# Tuning a minibinder against an RNA 2',3'-cyclic phosphodiesterase

## The starting design

The target is an RNA 2',3'-cyclic phosphodiesterase from Thioalkalivibrio, and the binder is a helical protein of 68 residues. All structures and binding outcomes here are computed, not measured.

Target sequence: MSQEIDRRRVFFALWPDDALRDRLARLSRELRANGRLVPVAHLHLTLAFAGVVPAPVVTRIATDANRLARPAIRLTLDRLGHFRRPRIAWVGPSDAPAELDALAQSLSGICRDAGVAMDDRPFRPHVTLRRFVTRMASGPIEPIAWVAPEMVLIESGRGGHPGPYRVLQRWRLA

Starting binder: NDKEDDKVYDYSAMDKKVFKALGLSDADFEAFDKVSKEKGDDAGLKEVFGDDEEAVKKFLEAHYDMYF

The binder lies across an arginine-rich surface of strands and loops. Its first helix meets target Arg79, Phe83, Arg84 and Arg124, its middle helices surround target Arg85, and its last helix reaches target Arg87, Ile88, Arg131 and Phe132.

Each trial mutates the baseline, the best design so far. Mutated residues belong to the binder, and the partners they touch belong to the target.

## Trial 1: Lys3 to Glu, Tyr11 to Phe, Ser36 to Ala, His63 to Phe

Tyr11 and His63 rest against target Arg85 and Pro86. Ser36 grazes Arg85, and Lys3 has no lasting partner.

Think of this set as a large downgrade to predicted binding. No reliable pose emerges, so the cause cannot be traced.

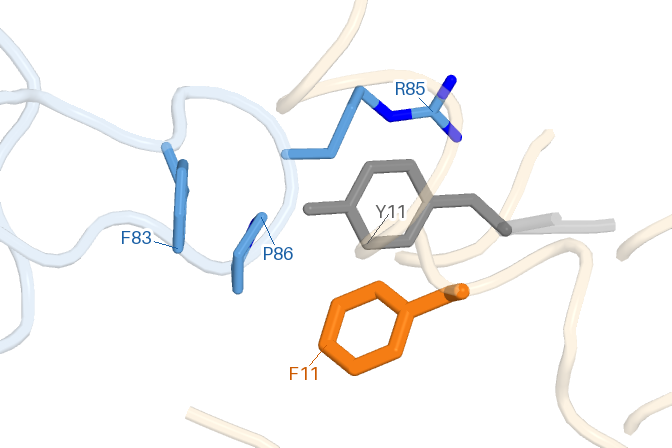
Tyr11 to Phe beside target Phe83, Arg85 and Pro86, with the old side chain gray, the new one orange and target residues blue. Dashes in these pictures mark polar contacts in a single prediction; the description keeps to bonds found in a majority of the models.

## Trial 2: Val8 to Phe, Tyr11 to Phe, His63 to Met, Asp65 to Ala

Val8, in the first helix, touches target Pro122 and Arg124. Tyr11 and His63 flank Arg85 and Pro86, while Asp65 makes a backbone hydrogen bond to Arg9.

According to the prediction, this variant binds better, and it becomes the baseline. Phe8 extends its reach to target Phe123, Phe11 and Ala65 preserve the old contacts, and Met63 retains Pro86. The larger ring at position 8 may cover the loop better, although no mutation is isolated. Phe11 alone evidently does not explain trial 1.

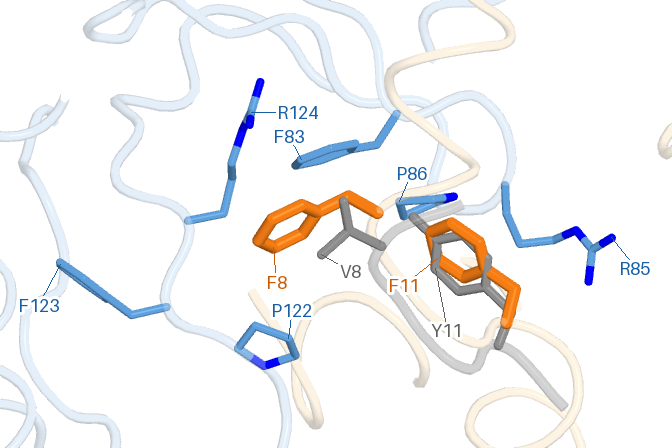
Tyr11 to Phe and Val8 to Phe near target Arg85, Pro86, Pro122, Phe123 and Arg124.

## Trial 3: Asp42 to Asn, Val56 to Tyr, Phe68 to Met

Asp42 forms a salt bridge with target Arg87, which Val56 only brushes. The terminal Phe68 nestles against Phe83, Pro86 and Ile88.

The predicted effect on binding is strongly negative, with no dependable pose. Removing the charge opposite Arg87 is one possible cause.

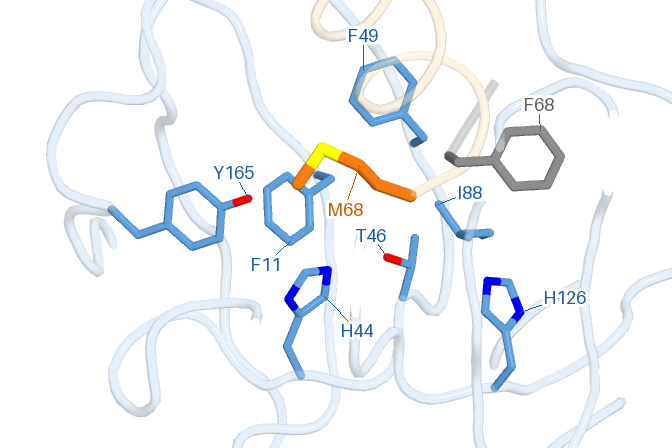
Phe68 to Met near target Phe11, His44, Phe49, Ile88 and His126.

## Trial 4: Asp5 to Ser, Phe11 to Tyr, Leu60 to Asp

Asp5 pairs with target Arg79 and touches His82, Phe83 and Trp90. Phe11 covers Arg85 and Pro86, and Leu60 lies against Pro86, Arg87 and Phe132.

If these mutations are introduced, binding is expected to weaken greatly. The pose is uncertain, but losing a salt bridge and placing a charge against nonpolar groups could both hurt.

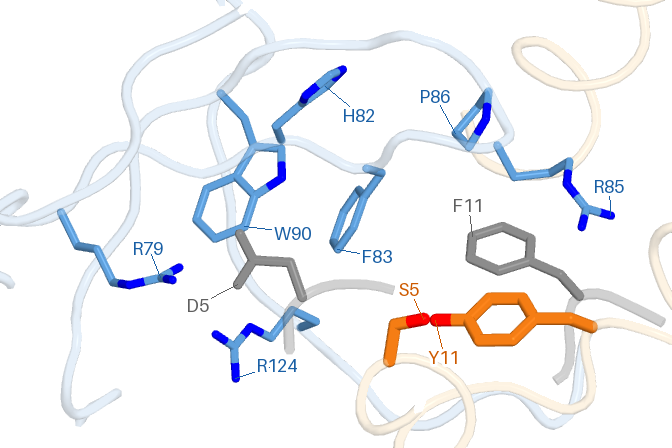
Asp5 to Ser and Phe11 to Tyr near target Arg79, Phe83, Arg85, Pro86 and Trp90.

## Trial 5: Asp2 to Tyr, Asp5 to Asn, Tyr67 to Val

Asp2 touches target Arg84 and hydrogen bonds to Ser138, while Asp5 pairs with Arg79. Near the binder's other end, Tyr67 leans on Asp119 and Arg121.

Think of these mutations as a major setback for modelled binding. No convincing pose is found. Two acids facing a basic surface are gone, which may contribute.

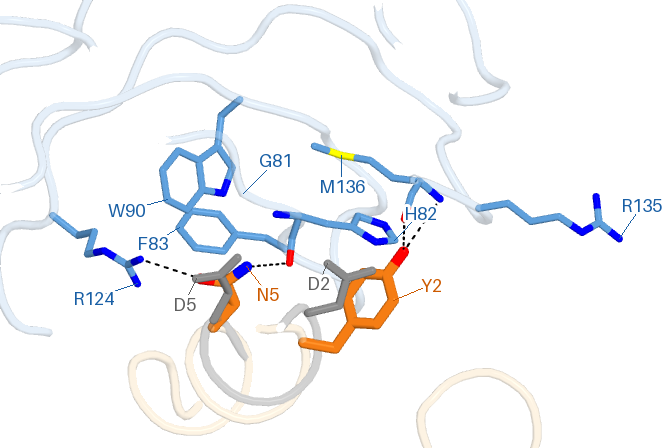
Asp5 to Asn and Asp2 to Tyr near target His82, Phe83, Trp90 and Arg124.

## Trial 6: Lys3 to Arg, Lys57 to Leu, Tyr67 to Val

Lys3 skims target Arg84, Lys57 rests on Phe132, and Tyr67 contacts Asp119 and Arg121.

The prediction has this variant binding worse than the baseline. Arg3 brings positive charge close to Arg84, Leu57 hardly reaches Phe132, and Val67 shifts to Phe83, Pro86 and His126. Repulsion and lost packing are both plausible costs.

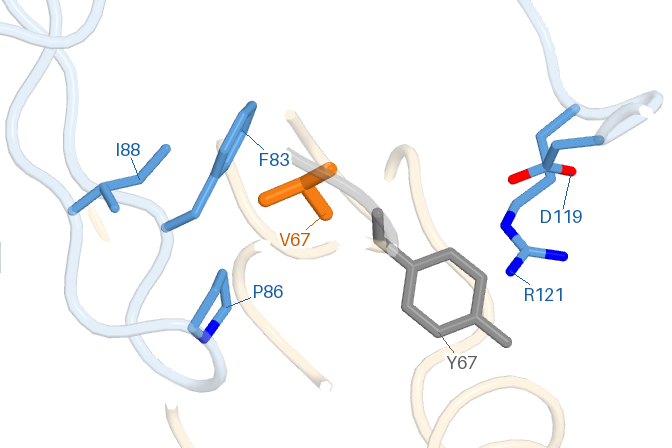
Tyr67 to Val with target Phe83, Pro86, Ile88, Asp119 and Arg121.

## Trial 7: Asp28 to Ala, Asp33 to Glu, Leu45 to Tyr

Asp28 and Asp33, in the third helix, have no persistent target partners. Leu45, in the fourth, just reaches target Arg87.

The computed effect on binding is positive, and this variant becomes the baseline. Glu33 forms a salt bridge with Arg85, while Tyr45 lies against Arg87 and hydrogen bonds to the Arg85 backbone. Ala28 remains uninvolved. Longer side chains may help engage this loop, but their contributions cannot be separated.

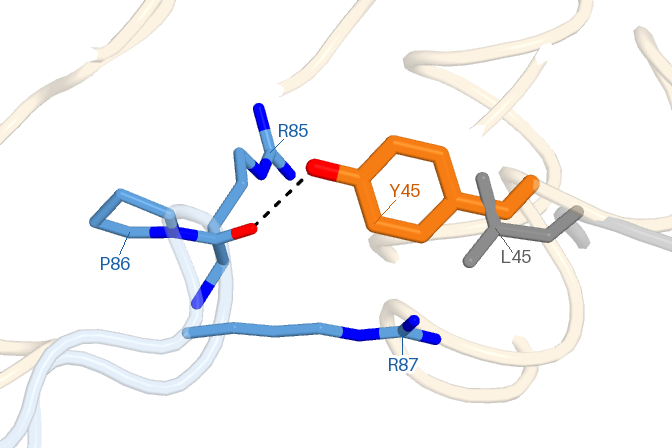
Leu45 to Tyr beside target Arg85, Pro86 and Arg87.

## Trial 8: Tyr9 to Phe, Ser36 to Ala, Tyr45 to Phe, Ala65 to Asp

Tyr9 touches target Phe83 and Arg124, and Tyr45 engages Arg85 and Arg87. Ser36 only grazes Arg85, as Ala65 does Arg9 and Phe49.

With these mutations, predicted binding stays about the same, so the baseline stands. Phe9 adds contact with Arg121 and Asp65 pairs with Arg9, while Phe45 loses the hydrogen bond. Gains and losses may cancel, or each may matter little.

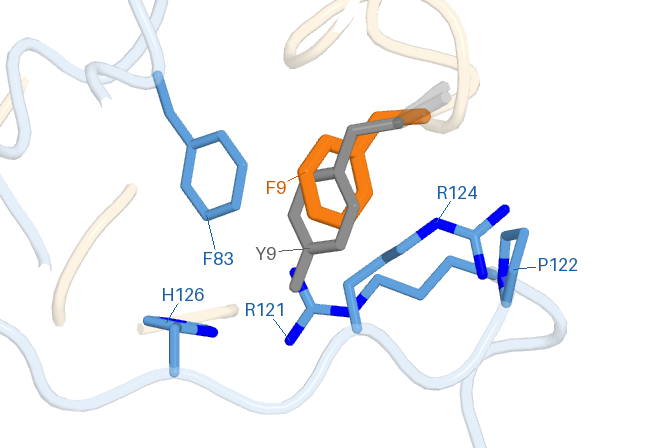
Tyr9 to Phe near target Phe83, Arg121, Arg124 and His126.

## Trial 9: Phe32 to Glu

Phe32, in the third helix, lies against target Arg85.

Think of this mutation as a downgrade to predicted binding. Glu32 gains a salt bridge with Arg85, but binder Glu33 loses its own, and binder Asp41 loses a hydrogen bond to that residue's backbone. The new acid probably competes with its neighbors while giving up the ring's packing.

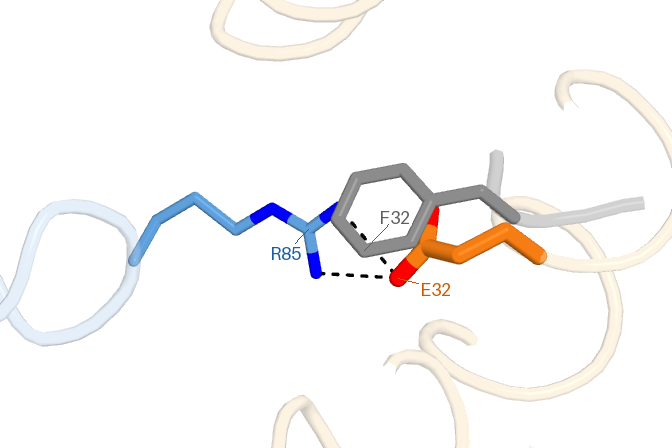
Phe32 to Glu beside target Arg85.

## Trial 10: Asp15 to Ser

Asp15, in the second helix, forms a salt bridge with target Arg85.

According to the model, this variant binds better, and it becomes the baseline. Ser15 has no steady partner. Elsewhere, binder Tyr9 gains contact with target Pro86, while binder Asp2 loses its bond to target Ser138. The contacts offer no clear explanation, though with binder Glu33 and Asp41 also near Arg85, removing an acid may relieve crowded charge.

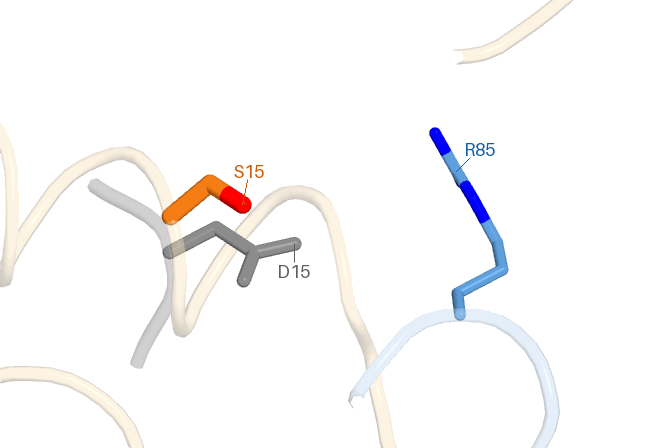
Asp15 to Ser beside target Arg85.

## Trial 11: Phe8 to Val, Glu38 to Ala, Tyr45 to Trp, Tyr64 to Arg

Phe8 covers target Pro122 and Arg124. Glu38 has no regular partner, and Tyr45 now only brushes Arg85 and Arg87. Tyr64 fits against Ile88, Arg131 and Phe132 and hydrogen bonds to the backbones of Pro86, Arg87 and Phe132.

The effect on predicted binding is sharply negative, and no trustworthy pose remains. Replacing the well-connected Tyr64 with a positive charge among arginines is a likely contributor.

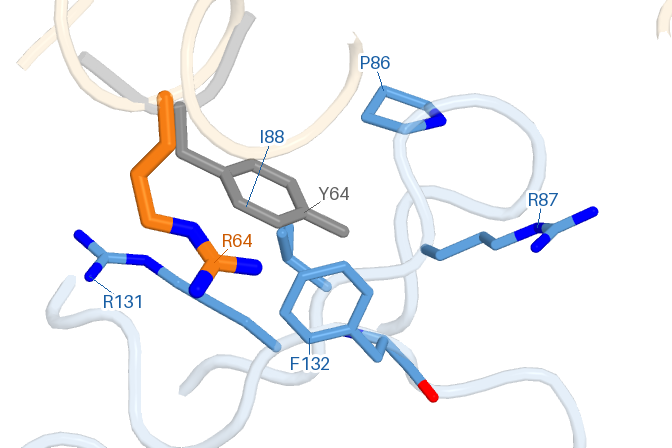
Tyr64 to Arg near target Pro86, Arg87, Ile88, Arg131 and Phe132.

## Trial 12: Met66 to Gly

Met66, in the last helix, makes glancing contact with target Phe49.

If glycine is introduced, binding is expected to stay about the same, and the baseline is kept. Gly66 is equally peripheral, suggesting that this side chain contributes little.

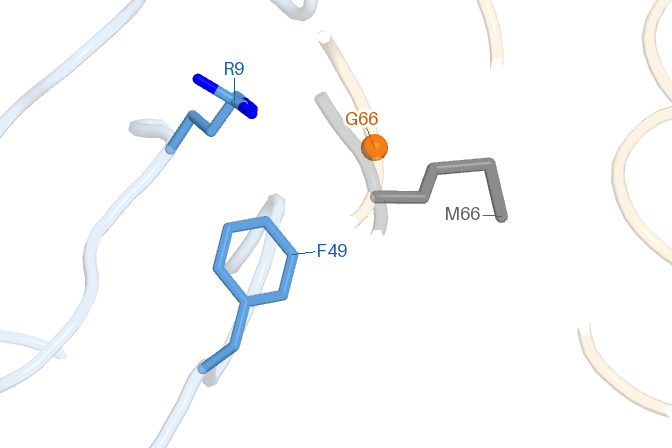
Met66 to Gly near target Arg9 and Phe49.

## Trial 13: Tyr9 to Phe, Met14 to Glu, Glu33 to Asp, Phe68 to Ala

Tyr9 and Phe68 both touch target Phe83 and Pro86. Phe68 also meets Ile88 and makes backbone hydrogen bonds to Thr128 and Arg131. Met14 skims Pro86 and Arg121, and Glu33 now barely reaches Arg85.

Think of this set as neutral for predicted binding, leaving the baseline in place. Phe9 keeps Phe83, Glu14 pairs with Arg121 despite nearing Asp119, and Asp33 pairs with Arg85. Ala68 moves to target Phe11 and Phe49 but retains the Arg131 bond. The terminal ring appears dispensable here, perhaps offset by the new salt bridges.

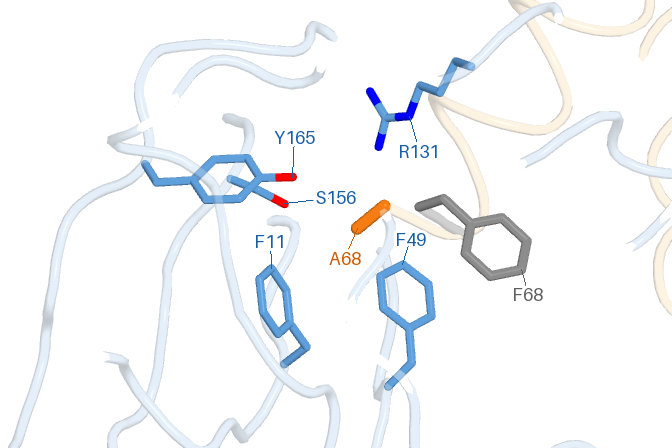
Phe68 to Ala near target Phe11, Phe49 and Arg131.

## Trial 14: Asp5 to Leu, Tyr9 to Trp, Lys57 to Phe, Met66 to Tyr

Asp5 bridges target Arg79 and Arg124, and Tyr9 sits on Phe83 and Pro86. Lys57 touches Phe132 near the like-charged Arg36, while Met66 grazes Phe49.

This variant is predicted to bind worse than the baseline. Trp9 spreads across Phe83, Arg121, Arg124 and His126, Phe57 meets Arg36 and Phe132, and Tyr66 rests on Phe49. Leu5, however, retains only Trp90. The added packing may not repay its lost salt bridges.

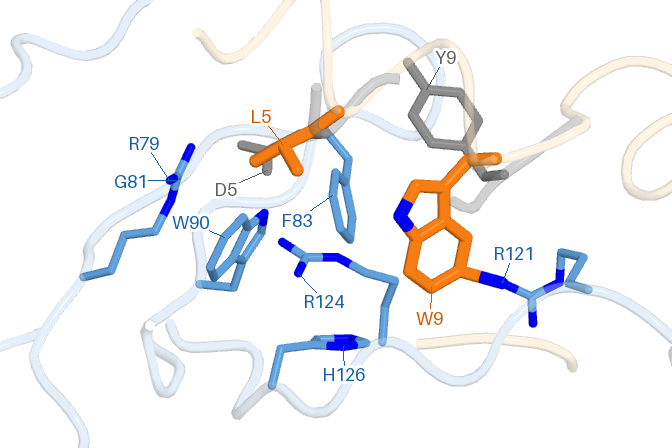
Asp5 to Leu and Tyr9 to Trp near target Arg79, Phe83, Trp90, Arg121 and Arg124.

## Trial 15: Phe11 to Tyr, Leu60 to Phe, Tyr64 to Arg, Phe68 to Gln

Phe11 covers target Arg85 and Pro86. Leu60, Tyr64 and Phe68 line the patch formed by Arg87, Ile88, Arg131 and Phe132.

The modelled effect on binding is severely negative, with no credible pose. Arg64 is again a suspect, though all four mutations disturb contact positions.

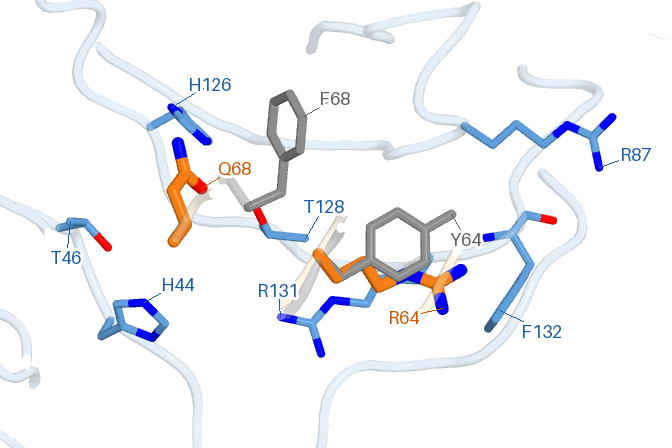
Tyr64 to Arg and Phe68 to Gln near target Arg87, Thr128, Arg131 and Phe132.

## Trial 16: Phe8 to Asp, Tyr9 to Glu, Phe11 to Tyr, Tyr64 to Asp

Phe8, Tyr9 and Phe11 cover target Phe83, Arg85, Pro86, Pro122 and Arg124. Tyr64 sits against Ile88, Arg131 and Phe132.

If these mutations are made, predicted binding falls steeply. The pose shifts and Asp8 loses steady contact, while Tyr11 keeps the old partners. Glu9 pairs with Arg121 and Arg124, and Asp64 with Arg131. These salt bridges apparently cannot replace aromatic packing and the hydrogen bonds of Tyr64.

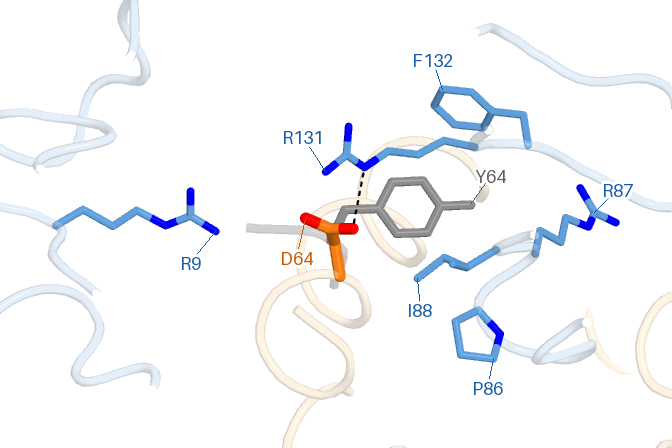
Tyr64 to Asp near target Pro86, Arg87, Ile88, Arg131 and Phe132.

## Trial 17: Asn1 to Trp, Asp2 to Trp, Asp41 to Tyr

Asn1 makes a backbone hydrogen bond to target Arg79. Asp2 pairs with Arg84, and Asp41, in the fourth helix, with Arg85.

Think of this set as a large loss of predicted binding. Trp1 scarcely touches Arg79, Trp2 finds no stable partner, and Tyr41 merely rests on Arg85. Trading salt bridges for bulk probably accounts for the decline.

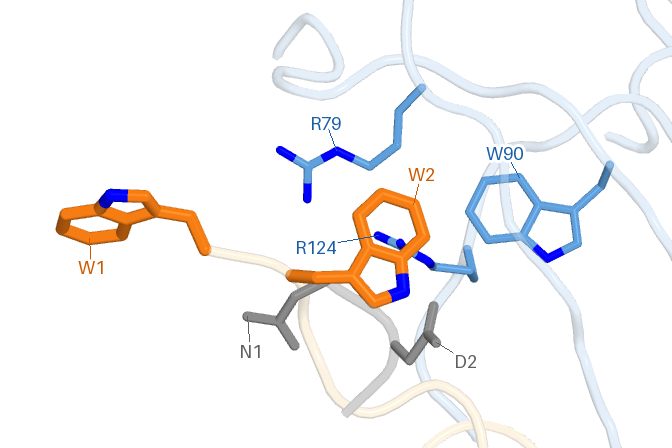
Asp2 to Trp and Asn1 to Trp near target Arg79, Trp90 and Arg124.

## What this target wants from a binder

The best design comes from trial 10 and carries the mutations of trials 2, 7 and 10. It is predicted to bind far better than the start, with a confidently modelled interface.

Final binder: NDKEDDKFYDFSAMSKKVFKALGLSDAAFEAFEKVSKEKGDDAGYKEVFGDDEEAVKKFLEAMYAMYF

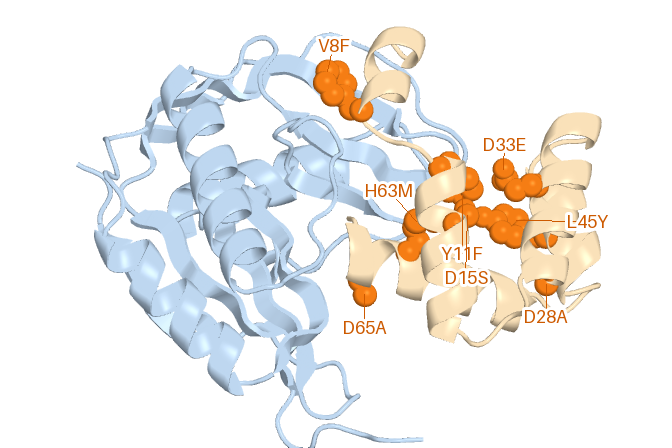
The final complex, with the target pale blue, the binder pale orange and side chains that differ from the start as orange spheres.

The predictions favor well-placed acids facing the target's arginines. Binder Asp2 pairs with target Arg84, Asp5 with Arg79 and Arg124, Asp41 with Arg85, and Asp42 with Arg87. Every variant replacing one of these acids fares worse, although always alongside other mutations.

They also favor rings and nonpolar side chains over the target's loops. Binder Phe8 covers target Pro122 and Arg124, an aromatic at position 9 covers Phe83, Phe11 covers Arg85 and Pro86, and Tyr67 meets Arg121. By target Phe132, binder Leu60 supplies packing, and Tyr64 combines packing with hydrogen bonds to the target's backbone. Binder positions 66 and 68 can accept small residues, the latter at least in combination.

The predictions argue against adding positive charge near the arginines, exchanging contact rings for acids, and crowding more acids around target Arg85. There, the single mutations favor a neutral serine at binder position 15 and a retained phenylalanine at position 32.